Mutating a minibinder against a MarR-family regulator

Our target is a MarR-family DNA-binding transcriptional regulator from Staphylococcaceae.

Target sequence: MADKDLIISIEKSIRYISVHVRAHGREILNEYEISPPQFVALQWVGDKEGITIGELSNRMYLAHSTTTDIVDKLENLQLIRRYKSEKDKRLVLVEMEPKGKEIIRKVIDKRISYIRDITAHLDEEQMIMLPELLESILRESEKLTHG

Starting binder: EREEELEKLQKAMYALAAKKASSSSSSSSEDAARAFFLVELFEDIYEFLESDPSSEDGKDEIIELLEDMVESASKRGDDDLVEFLKGLLDLARQ

Structure prediction before any mutation:
Amino acid sequence: MADKDLIISIEKSIRYISVHVRAHGREILNEYEISPPQFVALQWVGDKEGITIGELSNRMYLAHSTTTDIVDKLENLQLIRRYKSEKDKRLVLVEMEPKGKEIIRKVIDKRISYIRDITAHLDEEQMIMLPELLESILRESEKLTHG
Amino acid sequence: EREEELEKLQKAMYALAAKKASSSSSSSSEDAARAFFLVELFEDIYEFLESDPSSEDGKDEIIELLEDMVESASKRGDDDLVEFLKGLLDLARQ
């Protein structure tokens, strides 16, 4: 069984590495003048194709008017667009534009580059083992969340 | 110290996200996604507050956002989230 000190070390390492990875991806946001709430909204729009502003406001814990202001800003930047639902033309949906997808991709690429940098000192055996161990833990975490 | 308070808030945020991810059985995939995006929102705001304390325009915007989030969480009866957001709001006002 794992030593308690080992579990504490794993928890701290996962938490801080996650913070650092996100911080490096955030450097891309500075180039596009996108605020943190705007980026979170953009990610939600990308995560669920065809989201309403009401759904977005619920997920972000914001008032509908505040969320509308965020959506307006993202639309003015040509990162998202509004359209009418085919099923219910009274519903206005939001979807990501190619420029918005490109920003998400650049953020992900920056995060991957950072992961490459911090793992560069690992030898070949460690590089093979690390993703296997992480994927194993991730699968168990997903089972507990859904179970 | 400020760094210690930030670490405490970070730990509290992860605990809150984990609690939300595990507490709803009927729509667990959406609740888990919401918990993860809550973590991302917090860390993006946290990094913004860390990057430049002299950026008054961004600071005021974040304070207004957090005040709106507190009100929305209060209307939903999410007391744990309200307590966490108020802690973050207090930090932002420093």

Every structure and every effect on binding described here is a computer prediction, with nothing measured in the laboratory.

Variant 1. We begin with A33W/L41V/R76Y, in the binder's second and third helices. The starting design has no reliable placement on the target, so the old residues have no known partners. The variant is predicted to bind worse. It has no reliable placement either, leaving no contacts to explain the result.

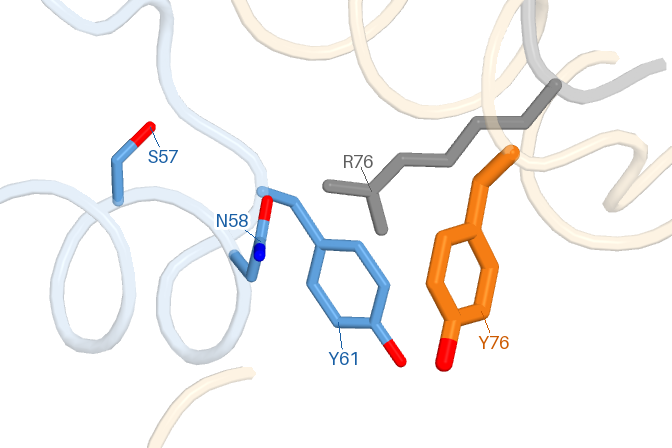
R76Y near target Ser57, Asn58 and Tyr61, with the old side chain gray, the new one orange and target residues blue. Only one of the repeated predictions is pictured each time, with dashes for its possible hydrogen bonds; some don't hold up in repeat predictions, and the text doesn't count them.

Variant 2. A33K changes only that unplaced alanine in helix 2. This is a predicted gain and becomes the running best. The binder now docks convincingly, with Lys33 lying against target Trp44 and forming a salt bridge to target Asp47. A polar side chain that reaches the aspartate probably helps locate the helix.

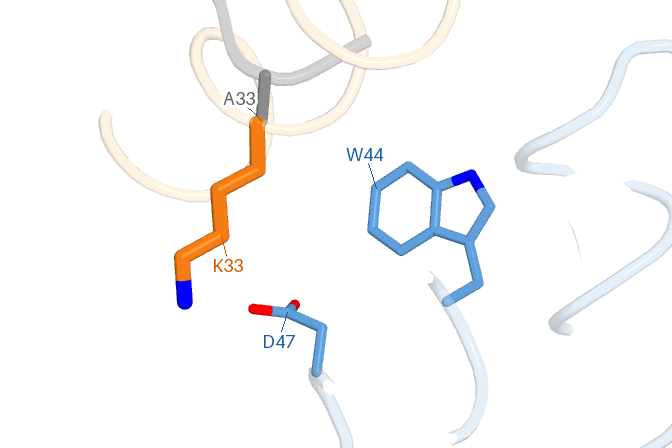
A33K with target Trp44 and Asp47.

Variant 3. K20Q replaces a helix 1 lysine that only grazes target Tyr61. Predicted binding is essentially unchanged, so the lysine stays. Gln20 does hydrogen-bond to Tyr61, but this peripheral bond seems to add little.

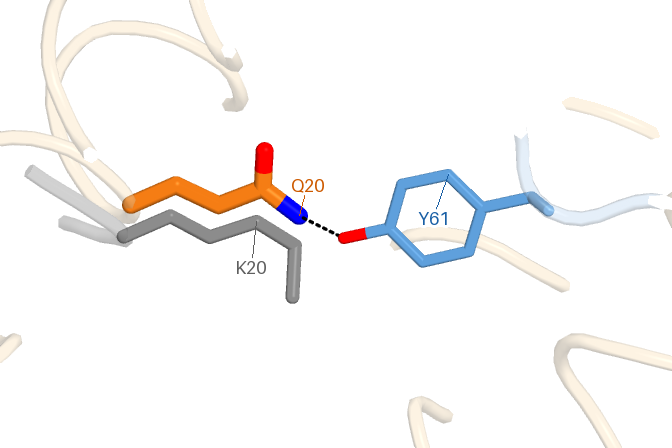
K20Q with target Tyr61.

Variant 4. R34Q alters a helix 2 arginine resting on target Trp44 and Tyr61. The variant is predicted to bind more tightly, and we keep it. Gln34 still touches Trp44 and hydrogen-bonds to the backbone of target Arg59, while binder Lys20 and Ser72 pick up contacts with Tyr61. A shorter, neutral amide probably fits better beside the positive Arg59.

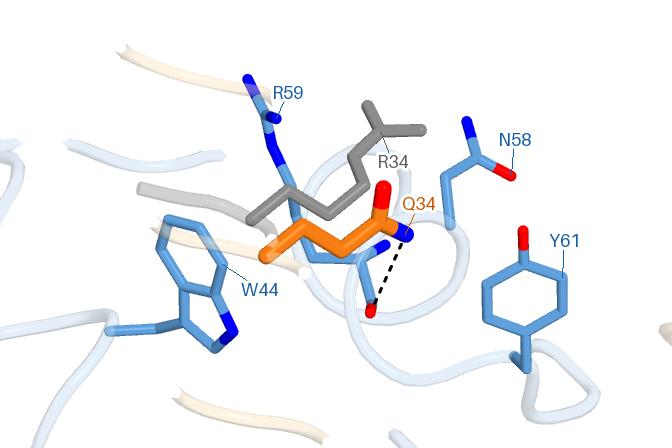
R34Q with target Trp44, Asn58, Arg59 and Tyr61.

Variant 5. Next comes K33N/D68L/D78Y. Binder Lys33 pairs with target Asp47, Asp68 in helix 3 hydrogen-bonds to target Thr66 and the Ala63 backbone, and Asp78 in a loop bonds to target Tyr61. The predicted loss is large, and the binder no longer docks reliably. Removing several polar anchors at once may be responsible, though we cannot separate their effects.

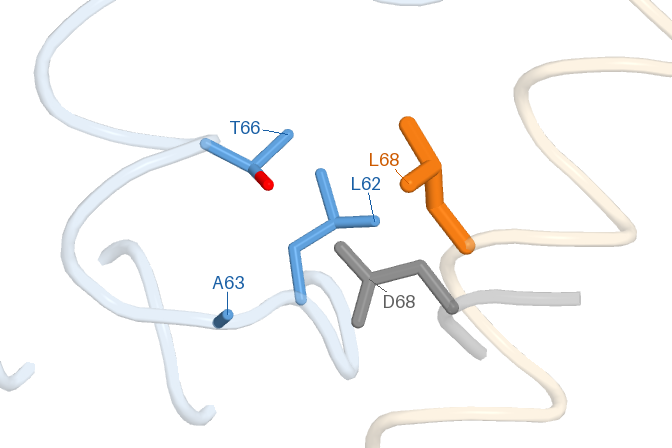
D68L with target Leu62, Ala63 and Thr66.

Variant 6. E30L replaces a helix 2 glutamate that forms a salt bridge with target Arg59 but lies near the like-charged target Asp47. The prediction hardly moves, and we retain glutamate. Leu30 still leans on Arg59, so perhaps the lost attraction and the relieved repulsion cancel.

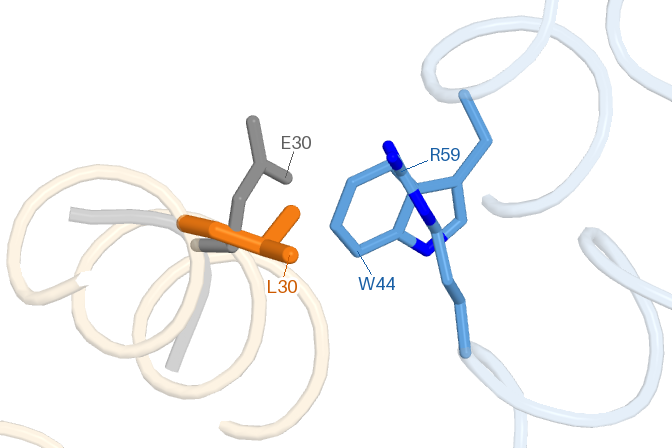
E30L with target Trp44 and Arg59.

Variant 7. Now consider F37Y/M69R/R76K. Phe37 in helix 2 sits against target Gln43, Trp44 and Asp47. In helix 3, Met69 covers target Tyr61 and Leu62, while Arg76 touches Tyr61 and bonds to the target's Asn58 backbone. This is expected to be a much weaker binder, with no dependable docking. A charge forced against the Tyr61 and Leu62 patch is one plausible cause among the three.

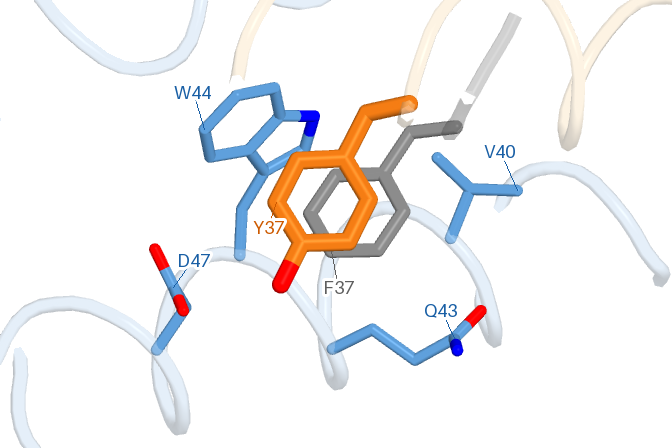
F37Y with target Val40, Gln43, Trp44 and Asp47.

Variant 8. K11E/F37Y/D44Y changes the same phenylalanine, along with Lys11 in helix 1, beside the like-charged target Arg15, and Asp44 in helix 2, which touches target Arg26 and Pro36. The variant is predicted to bind better and becomes the running best. Tyr37 keeps its neighbors and adds a hydrogen bond to Asp47, although Lys33 loses its salt bridge there. Tyr44 covers target Pro36 and Pro37, Glu11 makes no lasting contact, and binder Glu40 and Glu43 gain salt bridges to Arg26. Relieved repulsion, an extra hydrogen bond and ring packing on prolines could all contribute. F37Y alone now seems unlikely to explain variant 7.

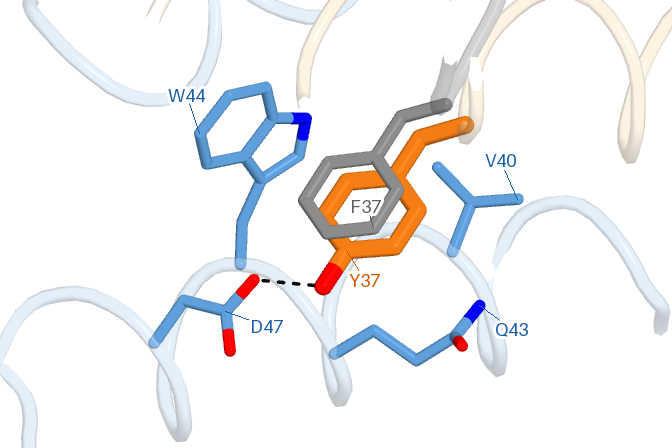
F37Y with target Val40, Gln43, Trp44 and Asp47.

Variant 9. K33N, by itself, shortens the lysine lying against target Trp44 and Asp47. Binding is predicted to be about the same, and lysine stays. Asn33 hydrogen-bonds to Asp47, suggesting that a neutral polar contact suffices here. That shifts suspicion in variant 5 toward the two aspartate replacements.

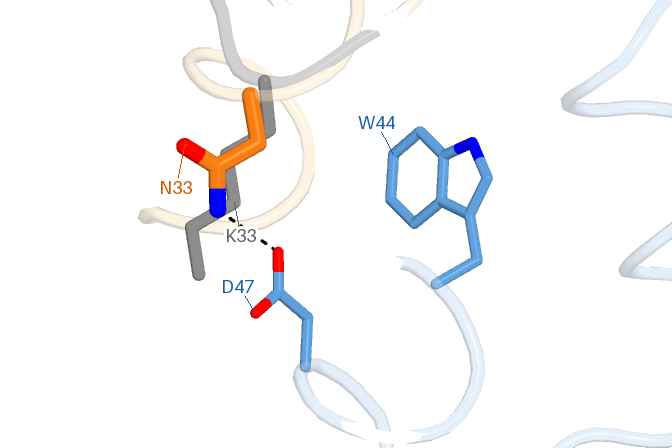
K33N with target Trp44 and Asp47.

Variant 10. Y37Q/Y44H/M69A shrinks three binder residues: Tyr37 against target Gln43, Trp44 and Asp47, Tyr44 on the target's two prolines, and Met69, now only brushing target Met60, Tyr61 and Leu62. The variant is predicted to bind far more weakly and has no reliable placement. The combined loss of packing surface is a likely reason.

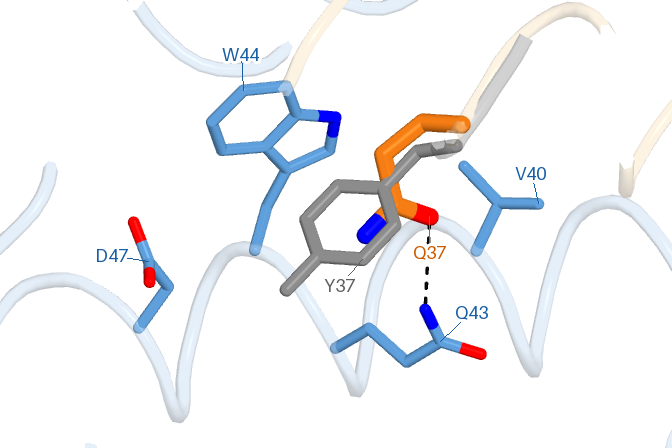
Y37Q with target Val40, Gln43, Trp44 and Asp47.

Variant 11. In K20Y/K33I/Y37F, the outgoing residues are Lys20, bonded to target Tyr61, and Lys33 and Tyr37, both against target Trp44 and Asp47. The result is a predicted loss. Tyr20 only skims Tyr61, Ile33 keeps its packing, and Phe37 shifts to target Val40 and Met60. Neither 33 nor 37 can now hydrogen-bond to Asp47 through its side chain, which may matter even though binder Ser29 picks up such a bond.

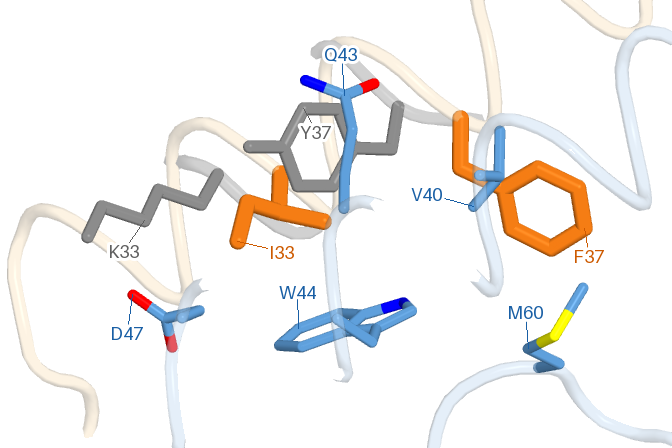
Y37F and K33I with target Val40, Gln43, Trp44, Asp47 and Met60.

Variant 12. L41I/E43D makes two conservative changes in helix 2. Leu41 touches target Pro37, while Glu43 touches target Val19 and pairs with target Arg22 and Arg26. Predicted binding holds level, and the running best stands. Ile41 moves to target Val40 and Asp43 keeps both salt bridges, so the chemistry seems to matter more than the exact shape.

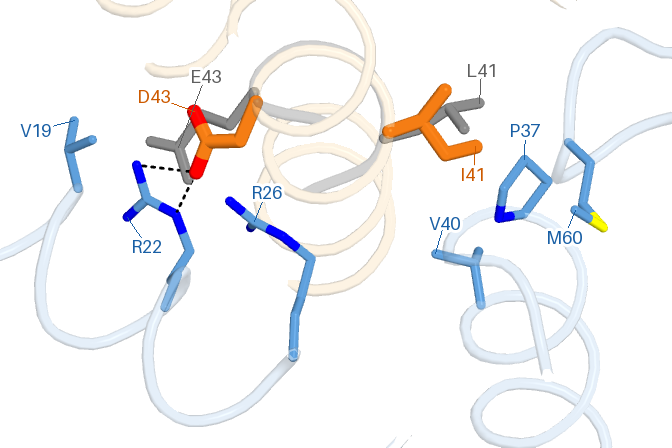
E43D and L41I with target Val19, Arg22, Arg26, Pro37, Val40 and Met60.

Variant 13. E43P replaces that same glutamate, the partner of target Arg22 and Arg26. The variant is predicted to bind much worse and loses its defined placement. Proline removes the charge and cannot donate a helical backbone hydrogen bond, so it probably distorts the main binding helix too.

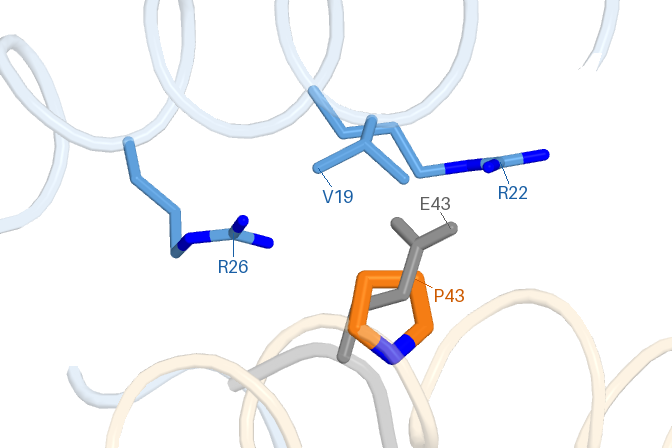
E43P with target Val19, Arg22 and Arg26.

Variant 14. E40G removes a helix 2 side chain that touches target Arg22 and Val40 and forms salt bridges with target Arg26 and Arg111. There is no appreciable predicted change, and Glu40 stays. The Gly40 backbone bonds to Arg26, and binder Lys33 regains its salt bridge to target Asp47. These may compensate, or neighboring acids may make Glu40 dispensable.

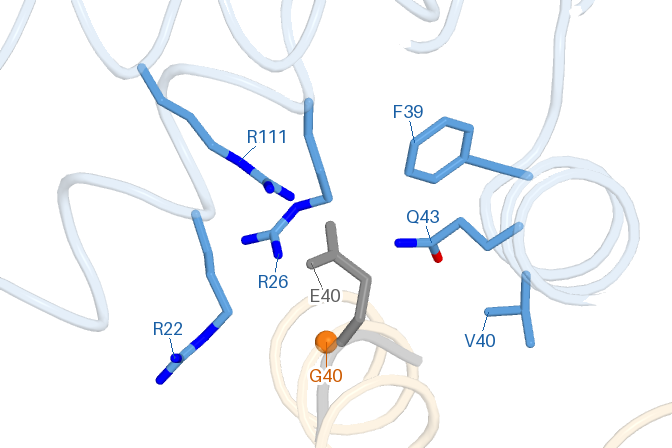
E40G with target Arg22, Arg26, Phe39, Val40, Gln43 and Arg111.

Variant 15. E47D shortens another helix 2 partner of target Arg26. This is predicted to be neutral and is not adopted. Asp47 of the binder keeps the salt bridge, presumably because the flexible arginine can reach either acid.

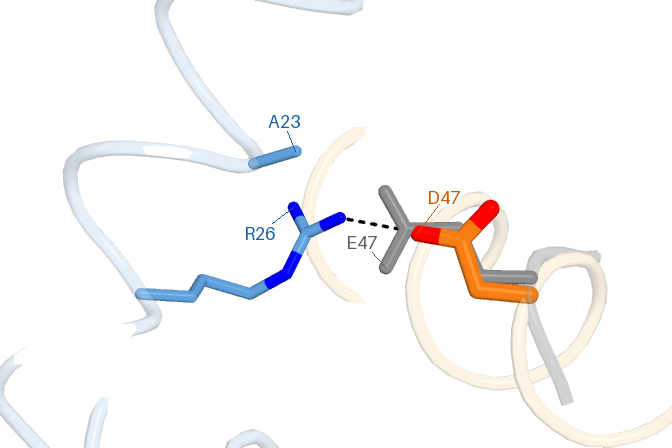
E47D with target Ala23 and Arg26.

Variant 16. E30D/L65E changes the glutamate paired with target Arg59 and a helix 3 leucine nestled against target Pro37 and Leu62. We get a binder that is expected to be weaker. Asp30 forms salt bridges with both Lys48 and Arg59 of the target, but Glu65 loses contact with Leu62. Placing a charge in that nonpolar spot is the likelier cost.

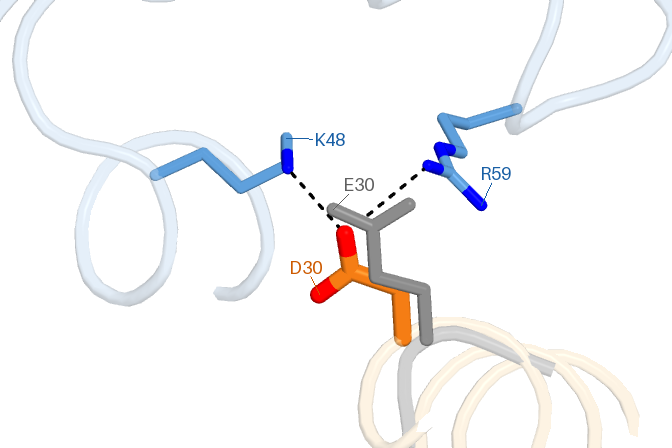
E30D with target Lys48 and Arg59.

Variant 17. E30D/L81M combines the same change beside target Arg59 with replacement of a helix 4 leucine that touches target Tyr61. This is expected to be a stronger binder, and we carry it forward. Asp30 again pairs with Lys48 and Arg59, Met81 stays on Tyr61, and binder Val39 now meets target Arg22. Either the second salt bridge or methionine's flexible fit could help, and the result supports L65E as the liability in variant 16.

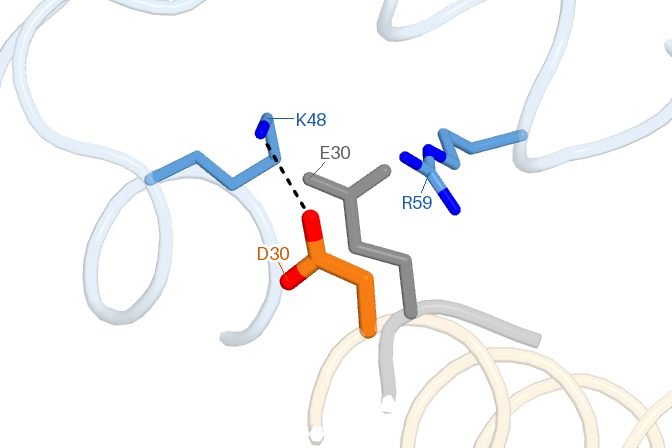
E30D with target Lys48 and Arg59.

Variant 18. In E43A/E47D/K59R, binder Glu43 starts out paired with target Arg22 and Arg26, Glu47 with Arg26, and Lys59 in helix 3 with nothing consistent. The variant is predicted to bind more weakly. Ala43 merely touches Arg22, and binder Glu40 lets go of Arg26, although the new aspartate reaches both arginines. Since E47D was neutral earlier and position 59 still makes no lasting contact, losing the acid at 43 is the probable cause.

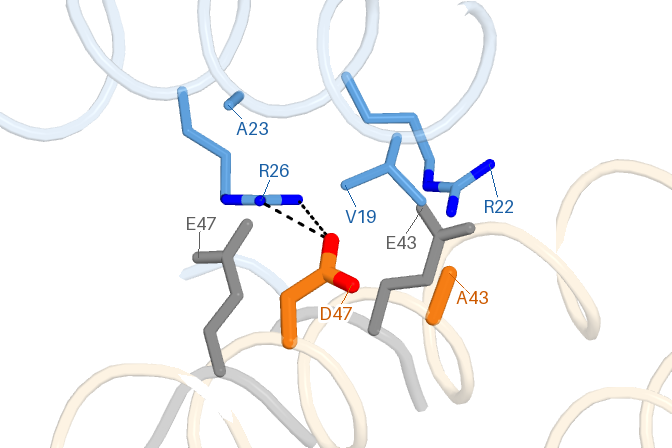
E43A and E47D with target Val19, Arg22, Ala23 and Arg26.

The overall best is variant 17, which carries K11E/E30D/K33K's original substitution A33K, together with R34Q/F37Y/D44Y/L81M. It docks with confidence and is predicted to bind far better than the starting design.

Final binder: EREEELEKLQEAMYALAAKKASSSSSSSSDDAKQAFYLVELFEYIYEFLESDPSSEDGKDEIIELLEDMVESASKRGDDDMVEFLKGLLDLARQ

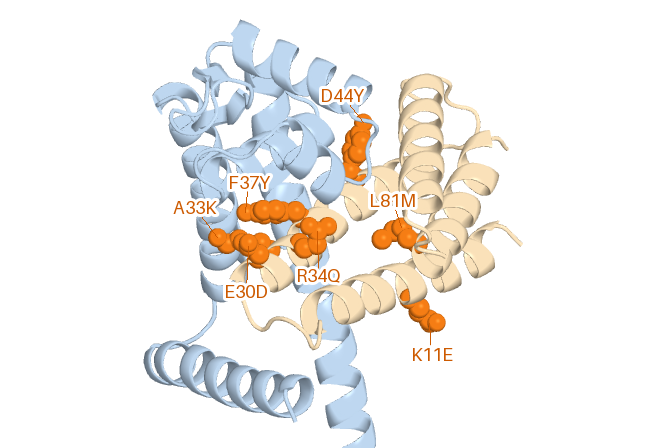
The final complex, with the target pale blue, the binder pale orange and side chains that differ from the start as orange spheres.

So what does this target want? The predictions favor an interface carried mainly by binder helix 2. At one end, Asp30 meets target Lys48 and Arg59, a polar residue at 33 and a tyrosine at 37 engage target Trp44 and Asp47, and a neutral glutamine at 34 bonds to Arg59. Farther along, a nonpolar residue at 41 and a tyrosine at 44 cover the target's Pro36 and Pro37 patch. An acid at 43 faces target Arg22 and Arg26, supported by an acid of either length at 47, while position 40 is more forgiving.

Around target Tyr61 and Leu62, the predictions favor nonpolar side chains at binder positions 65, 69 and 81, edged by the hydrogen bonds of Asp68, Arg76 and Asp78. They argue against proline at 43, and more tentatively, because those mutations came in groups, against charges at 65 or 69, smaller replacements for the two tyrosines, and stripping away the polar groups at 33, 37, 43, 68 and 78.